Researcher: A methionine on a strand, flanked by other hydrophobic side chains and a helix, marks this site on the intein N-terminal splicing region from Salegentibacter.

The target is: MMKKLILTGLLSIFAMNIGLAQTEEQVSAEISVWLSEHFSNESIMDMHVDLDDQEDAYEVKMSDGSEIEFDVEGHPTSIKSKKGFWPEALPENIANYLNTNHKDVKVLKYKKEEDGYEVKLANGTELEFDSNGQVHEEDD

The starting 83-residue minibinder is: SEEEAYRAFADLFPTKEEKEAMRKVLKPILSYLYIVVLQLQQELLKTEKTGGDPGYIRMLEERIAETQAKINIVVRMKEALKQ

Predicted structure:
Amino acid sequence: MMKKLILTGLLSIFAMNIGLAQTEEQVSAEISVWLSEHFSNESIMDMHVDLDDQEDAYEVKMSDGSEIEFDVEGHPTSIKSKKGFWPEALPENIANYLNTNHKDVKVLKYKKEEDGYEVKLANGTELEFDSNGQVHEEDD
Amino acid sequence: SEEEAYRAFADLFPTKEEKEAMRKVLKPILSYLYIVVLQLQQELLKTEKTGGDPGYIRMLEERIAETQAKINIVVRMKEALKQ
């Protein structure tokens, strides 16, 4: 393969990069805001990006060992936290159910599935919600 | 043109195996750039909330824009290798 062709291609891409810094697509900004809101005392330790994975495109590991996965639009699809996080980080219907029926209880695990959601609470309760965010199974 | 540049880049890897090998090289580069941009954005949010120096804020904004431009280039390179 011609080294000159590779270099020429890369230089052309670099020469075109200035305008791209101004795009409105800001998935990184959305993730940063979300982390600052719900994991404000933690630093980002590692990150893996796989944009072919529409549901788990961004995987972030925080300084306390928490792991968060985000879809390609920057919305969380998995949250694991040993210290726990508050339900406000979750979809509104799920957060409302938890704040009503499990007041002042932190969440340890959230996972968005193809047909619903799984939640594990700090008090040991495990819940399953349907795709509309309505609870349909609750185990203690 | 920009489209021509990414196509020329992808054509340097004519087989599916070669394209996938280059995508594996680009993957950790993209992950590193996201770590950098997220850390800069968190520093900016913290600095703005606490009333930081305007020159420091402008410097953070510049570095964020530069890093996002590099992210976009790597994303476009990976997309061009998908065919």

Modeller: That residue is the target's Met47. Every structure and outcome here is computed, and no binding has been measured.

Researcher: The first binder mutant combines Ala5→Tyr and Ser31→Ile. Ala5 has no steady contact, while Ser31, on helix 2, touches target His48 and hydrogen-bonds to the Val49 backbone.

Modeller: It underperforms badly in silico, with no reliable placement on the target. Isoleucine cannot make that hydrogen bond, a plausible cause, though Tyr5 may contribute.

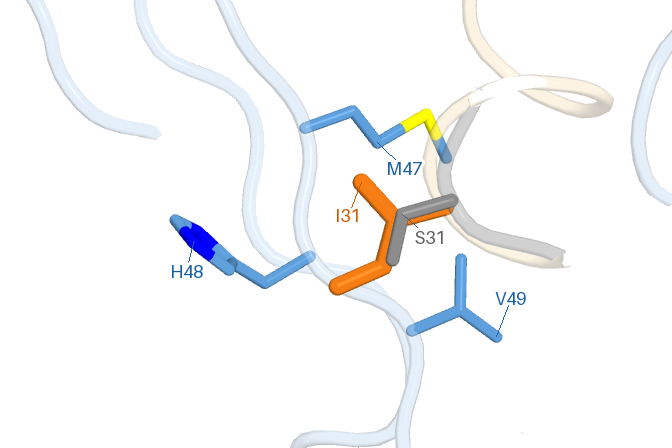
Ser31→Ile on the earlier pose, old side chain gray and new orange, with target Met47, His48 and Val49 in blue. Only one of the repeated predictions is pictured each time, with dashes for its possible hydrogen bonds; the description keeps to bonds found in a majority of the models.

Researcher: What about Ile35→Phe? Ile35, on helix 2, rests against target Asp46 and Met47.

Modeller: This is expected to be a much stronger binder and becomes the best design so far, the base and benchmark for what follows. Phe35 keeps both contacts and adds target Ile44 and Met45, while binder Ile71 reaches target Glu24. The broad ring probably covers more of the strand.

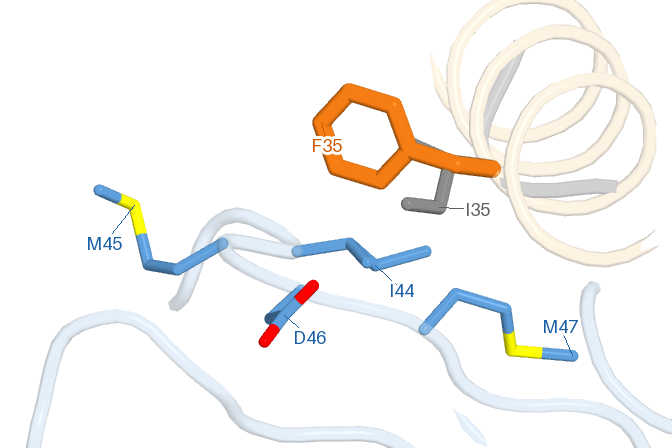
Ile35→Phe with target Ile44, Met45, Asp46 and Met47.

Researcher: And Ser31→Asn with Leu38→Ser? Ser31 bonds to the target backbone, and Leu38, on helix 2, sits among target Ser28, Ile31, Ile44 and Met47.

Modeller: The pair is expected to hurt greatly, and no dependable pose emerges. Serine probably leaves a hydrophobic hollow unfilled, and asparagine may misplace the hydrogen bond, but their effects cannot be separated.

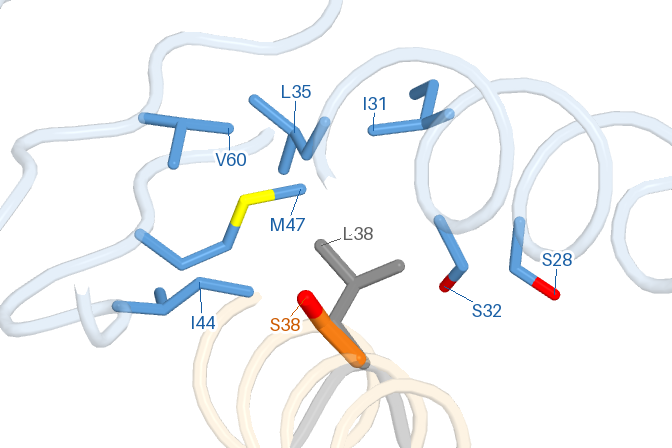
Leu38→Ser on the earlier pose, near target Ile31, Ile44 and Met47.

Researcher: Take Arg23→Thr and Tyr34→Arg, both on helix 2. Arg23 forms a salt bridge with target Asp52, and Tyr34 touches target Glu24, Ser28, Met47, Val49 and Tyr58.

Modeller: A far weaker binder is expected, and its placement is uncertain. Losing a charge pair and pushing a charge into a largely nonpolar patch could both be costly.

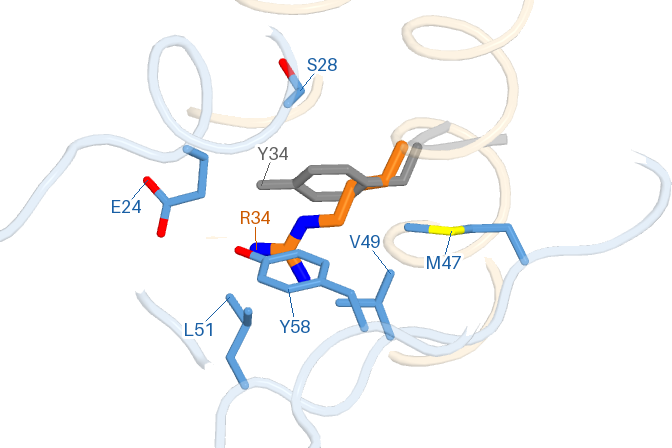
Tyr34→Arg on the earlier pose, near target Met47, Val49 and Tyr58.

Researcher: How about Leu12→Gln with Gln42→Ile? Leu12, on helix 1, has no regular partner, and Gln42, on helix 2, hydrogen-bonds to the backbone of target Ser32.

Modeller: This mutant outperforms the best design so far in silico, so both replacements stay. The pose shifts, and Ile42 nestles against target Ser32, Leu35 and Ile44, while Gln12 makes no lasting contact. Hydrophobic packing is the likelier explanation, though the pairing leaves that open.

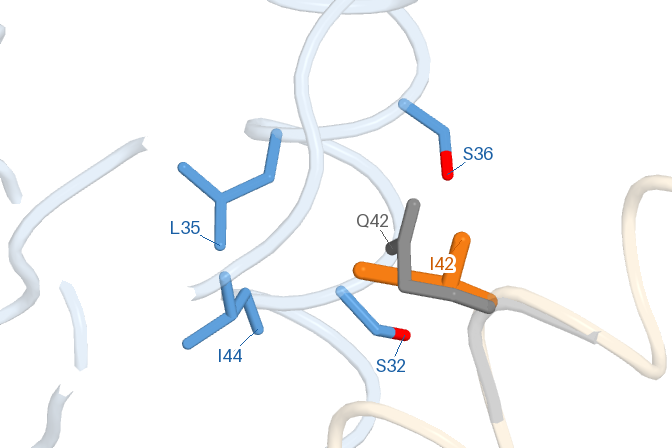
Gln42→Ile with target Ser32, Leu35 and Ile44.

Researcher: Next, Glu2→Tyr and Asn72→Val. Glu2, on helix 1, lacks steady contacts, and Asn72, on helix 3, grazes target Ala21.

Modeller: Together they are expected to hurt severely. In a shifted pose, Tyr2 brushes target Met16 and Leu20, and Val72 settles against Ala21. These contacts don't explain the loss.

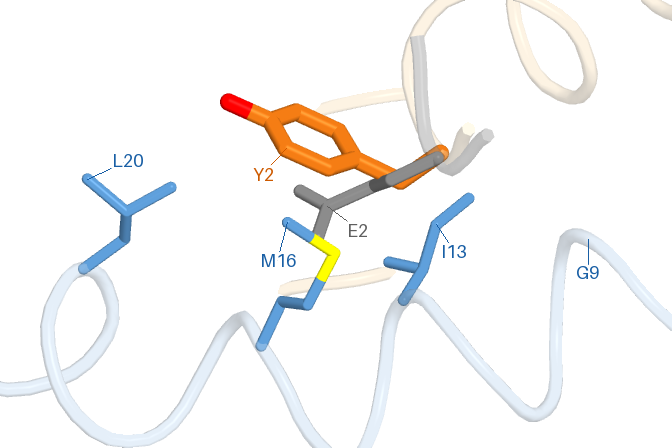
Glu2→Tyr with target Met16 and Leu20.

Researcher: What of Gln12→Glu with Ala65→Gln, on helix 3? Neither old residue consistently touches the target.

Modeller: In silico, that underperforms by a wide margin. Neither new residue engages the target, but the binder shifts, and its Arg23, Lys27 and Ser31 lose their contacts with target Asp52, Asp50 and His48, respectively. Extra negative charge may suit this acidic target poorly.

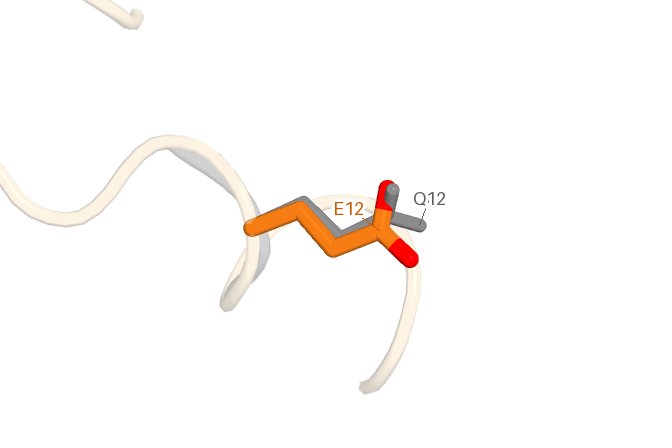
Gln12→Glu, with no target residue nearby.

Researcher: And Met22→Arg alone? Met22 is on helix 2, without a steady target partner.

Modeller: It is expected to be a weaker binder. Arg22 finds no partner either, yet the binder docks differently, perhaps through altered packing of its own helices.

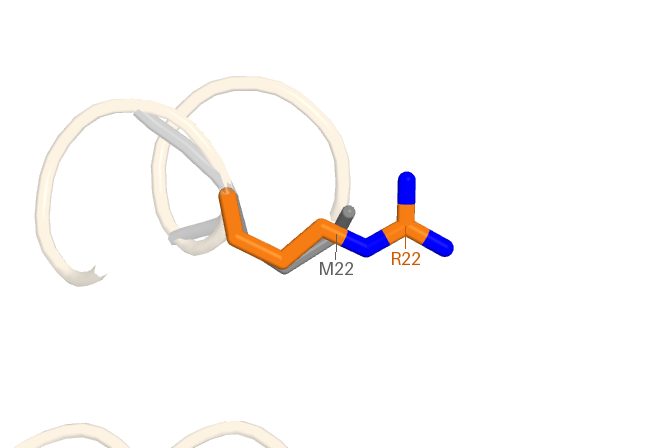
Met22→Arg, with no target residue in range.

Researcher: What does Asn72→Asp do to that light contact with target Ala21?

Modeller: Predicted binding is about level, so asparagine stays. Despite a shift in pose, Asp72 also just skims Ala21, probably too lightly to matter.

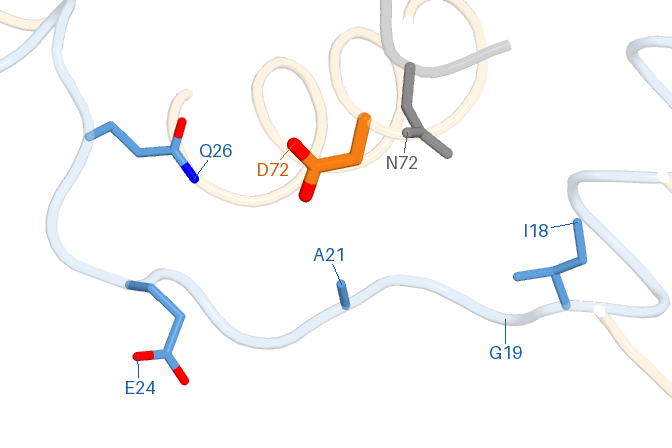
Asn72→Asp with target Ala21 and Glu24.

Researcher: Consider Tyr34→Ile. Here the tyrosine lies against target Ser28, Met47, Val49 and Tyr58, and hydrogen-bonds to Tyr58.

Modeller: That is expected to hurt. Ile34 touches target Glu24, Met47, Val49 and Tyr58 without the hydrogen bond. As the pose shifts, binder Leu30 loses Val49, and binder Ser31 leans on Val49 instead of His48. Tyrosine's ring and hydroxyl seem to fit this patch better.

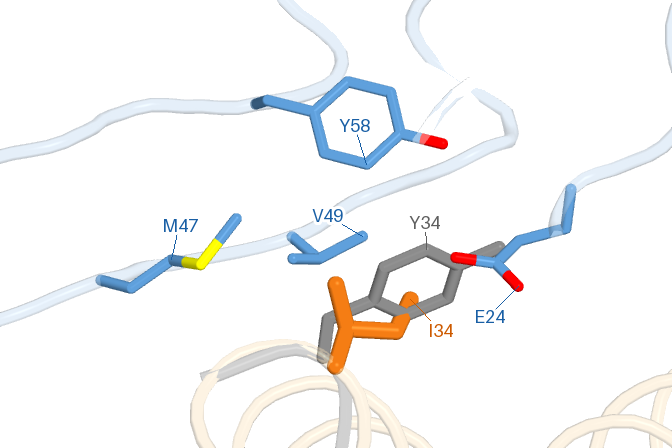
Tyr34→Ile with target Glu24, Met47, Val49 and Tyr58.

Researcher: And Ala5→Ile, where the helix 1 alanine makes no lasting contact?

Modeller: It roughly ties in silico and is not kept. Ile5 also stays out of the interface, which probably explains the tie.

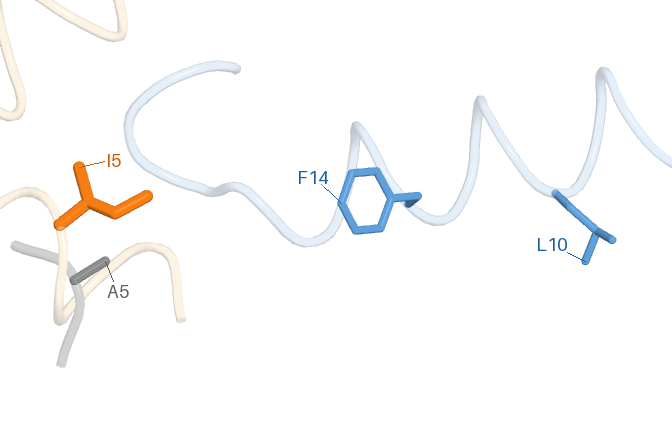
Ala5→Ile with target Leu10 and Phe14.

Researcher: What about Ile42→Glu? The isoleucine meets target Ser32, Leu35 and Ile44.

Modeller: The mutant is expected to be a much weaker binder, with no trustworthy pose. Burying a carboxylate beside leucine and isoleucine is probably costly, which supports a hydrophobic role for position 42.

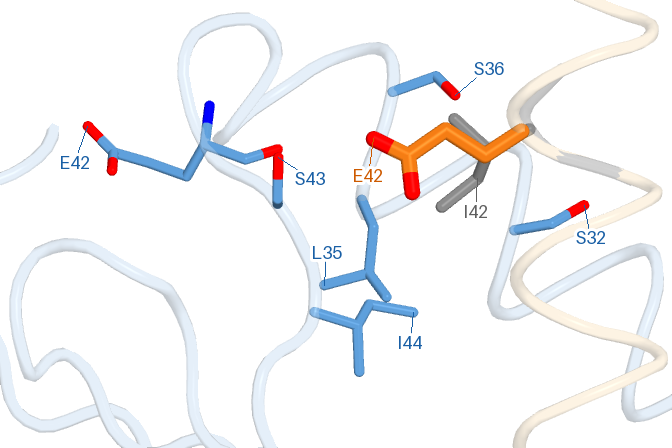
Ile42→Glu on the earlier pose, near target Ser32, Leu35 and Ile44.

Researcher: And Gln12→Trp? Gln12 has no steady partner on the target.

Modeller: It underperforms heavily in silico. The binder adopts another pose, though Trp12 makes no consistent contact. The contacts leave this unexplained.

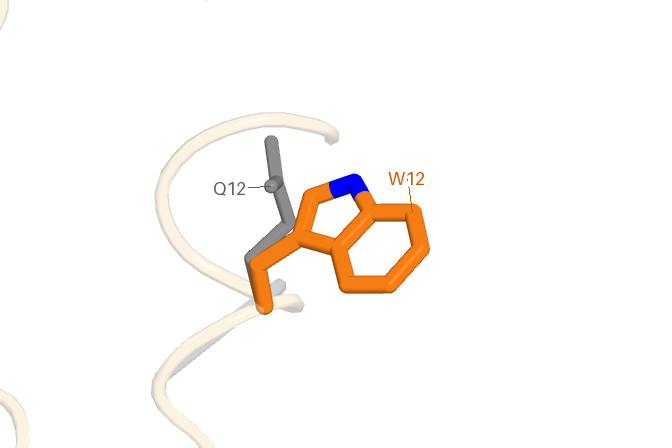
Gln12→Trp, with no target residue close by.

Researcher: On helix 3, take Ala65→Phe with Gln68→Asn. Ala65 is outside the interface, while Gln68 touches target Glu25 and hydrogen-bonds to Ser28.

Modeller: They are expected to hurt considerably. The pose shifts, Phe65 finds no partner, and Asn68 keeps Glu25 but loses the bond. Asparagine may be too short, though Phe65 could share the blame.

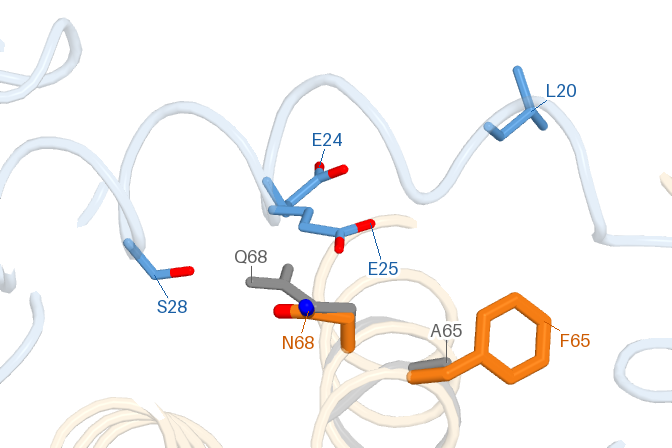
Gln68→Asn and Ala65→Phe with target Glu24, Glu25 and Ser28.

Researcher: How does Ser31→Ile fare with Gln41→Ala? Ser31 meets target His48 and the Val49 backbone. Gln41, on helix 2, hydrogen-bonds to target Ser28 and touches Ala29 and Ser32.

Modeller: A weaker binder is expected. It sits differently, with binder Ile31 against target Ser32, Val33 and Ser36, and Ala41 against target Met47. The lost hydrogen bonds may have helped align helix 2.

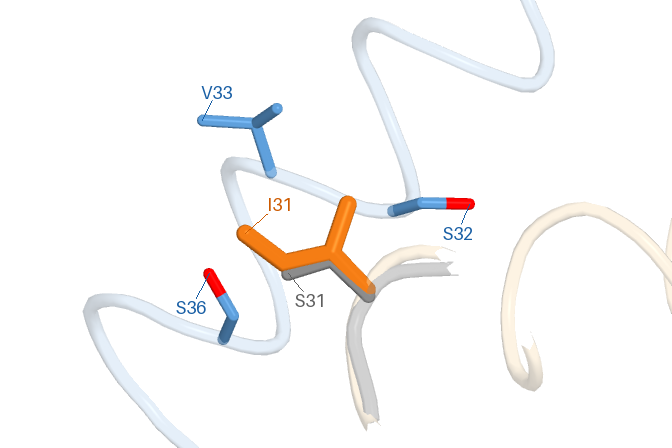
Ser31→Ile with target Ser32, Val33 and Ser36.

Researcher: And Gln68→Arg with Ile73→Asp? Gln68 contacts target Glu25 and Ser28, whereas Ile73, on the same helix, has no regular partner.

Modeller: This pair underperforms sharply in silico. In a shifted pose, Arg68 touches Glu25 without a salt bridge and loses Ser28. Asp73 makes no steady contact, but may unsettle the binder's fold.

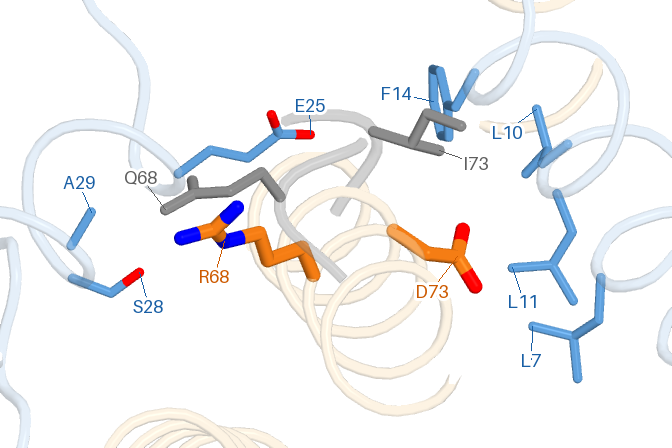
Gln68→Arg and Ile73→Asp with target Leu10, Phe14, Glu25 and Ser28.

Researcher: What about Gln68→Leu alone, starting from those same Glu25 and Ser28 contacts?

Modeller: It is expected to help and joins the best design so far. The pose shifts, and Leu68 lies against target Glu24 and Glu25, probably along their nonpolar stems. The hydrogen bond from this position appears dispensable.

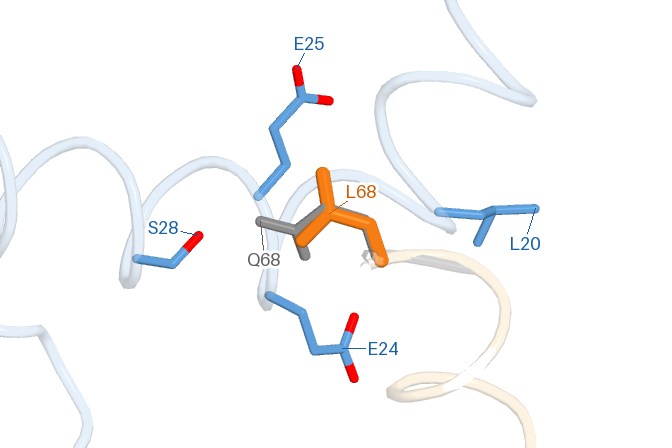
Gln68→Leu with target Glu24, Glu25 and Ser28.

Researcher: And Thr67→Ile next door, where threonine makes no lasting contact?

Modeller: Expected binding is essentially unchanged, so threonine remains. Ile67 doesn't engage the target either, which likely explains it.

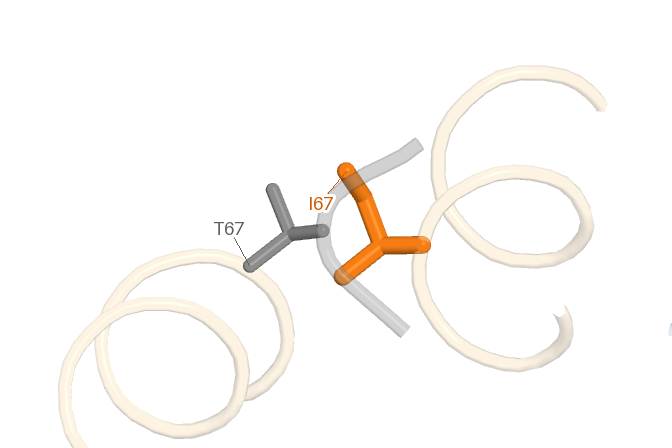
Thr67→Ile, with no target residue alongside.

Researcher: What of Pro28→Arg with Leu68→Phe? Pro28, on helix 2, lacks steady contacts, and Leu68 touches target Glu24 and Glu25.

Modeller: The mutant underperforms in silico. Arg28 finds no partner, Phe68 adds target Ser28, and binder Gln41 and Leu45 gain target Ala29 and Ser32, respectively. However, binder Ile71 loses Glu24, and binder Glu79 approaches target Asp52. That loss and the like-charge repulsion may outweigh the extra packing.

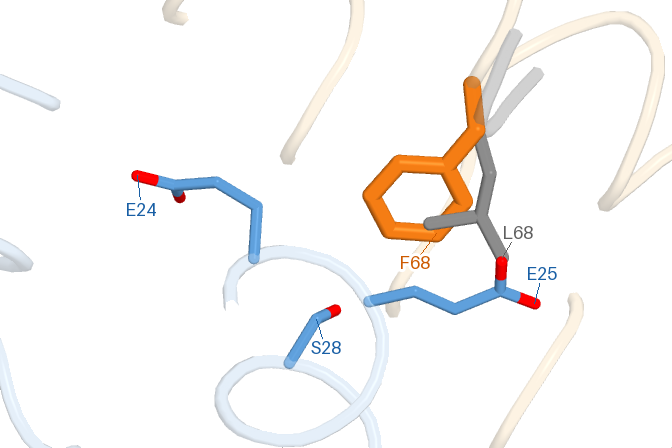
Leu68→Phe with target Glu24, Glu25 and Ser28.

Researcher: Which design is best overall?

Modeller: The one carrying Leu12→Gln, Ile35→Phe, Gln42→Ile and Gln68→Leu. It far outperforms the start in silico, with a confidently predicted interface.

Its sequence is: SEEEAYRAFADQFPTKEEKEAMRKVLKPILSYLYFVVLQLQIELLKTEKTGGDPGYIRMLEERIAETLAKINIVVRMKEALKQ

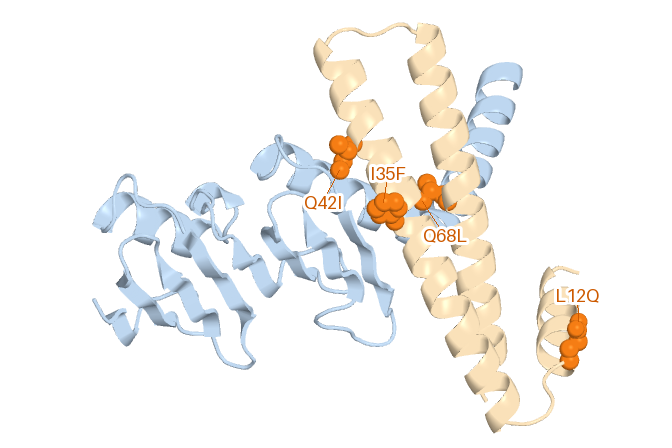
The final complex, with the target pale blue, the binder pale orange and the replaced side chains as orange spheres.

Researcher: So what does this target want from a binder?

Modeller: The predictions favor a hydrophobic face on helix 2: Tyr34 against target Met47, Val49 and Tyr58, aromatic Phe35 along Ile44 to Met47, Leu38 beside target Ile31, and Ile42 against target Leu35 and Ile44. On helix 3, they favor a medium-sized nonpolar residue, leucine, at position 68.

Polar contacts frame that face in the preferred model. Binder Ser31 and Gln41 hydrogen-bond to the target's Val49 backbone and Ser28, while binder Arg23, Lys27 and Lys82 pair with the target's Asp50 or Asp52, though no mutant isolates their contributions.

The predictions argue against charged or small polar side chains in the hydrophobic face, and against giving up the tyrosine at 34 or, less certainly, the serine at 31. They also disfavor tryptophan at 12 and arginine at 22, which change the pose without steadily touching the target.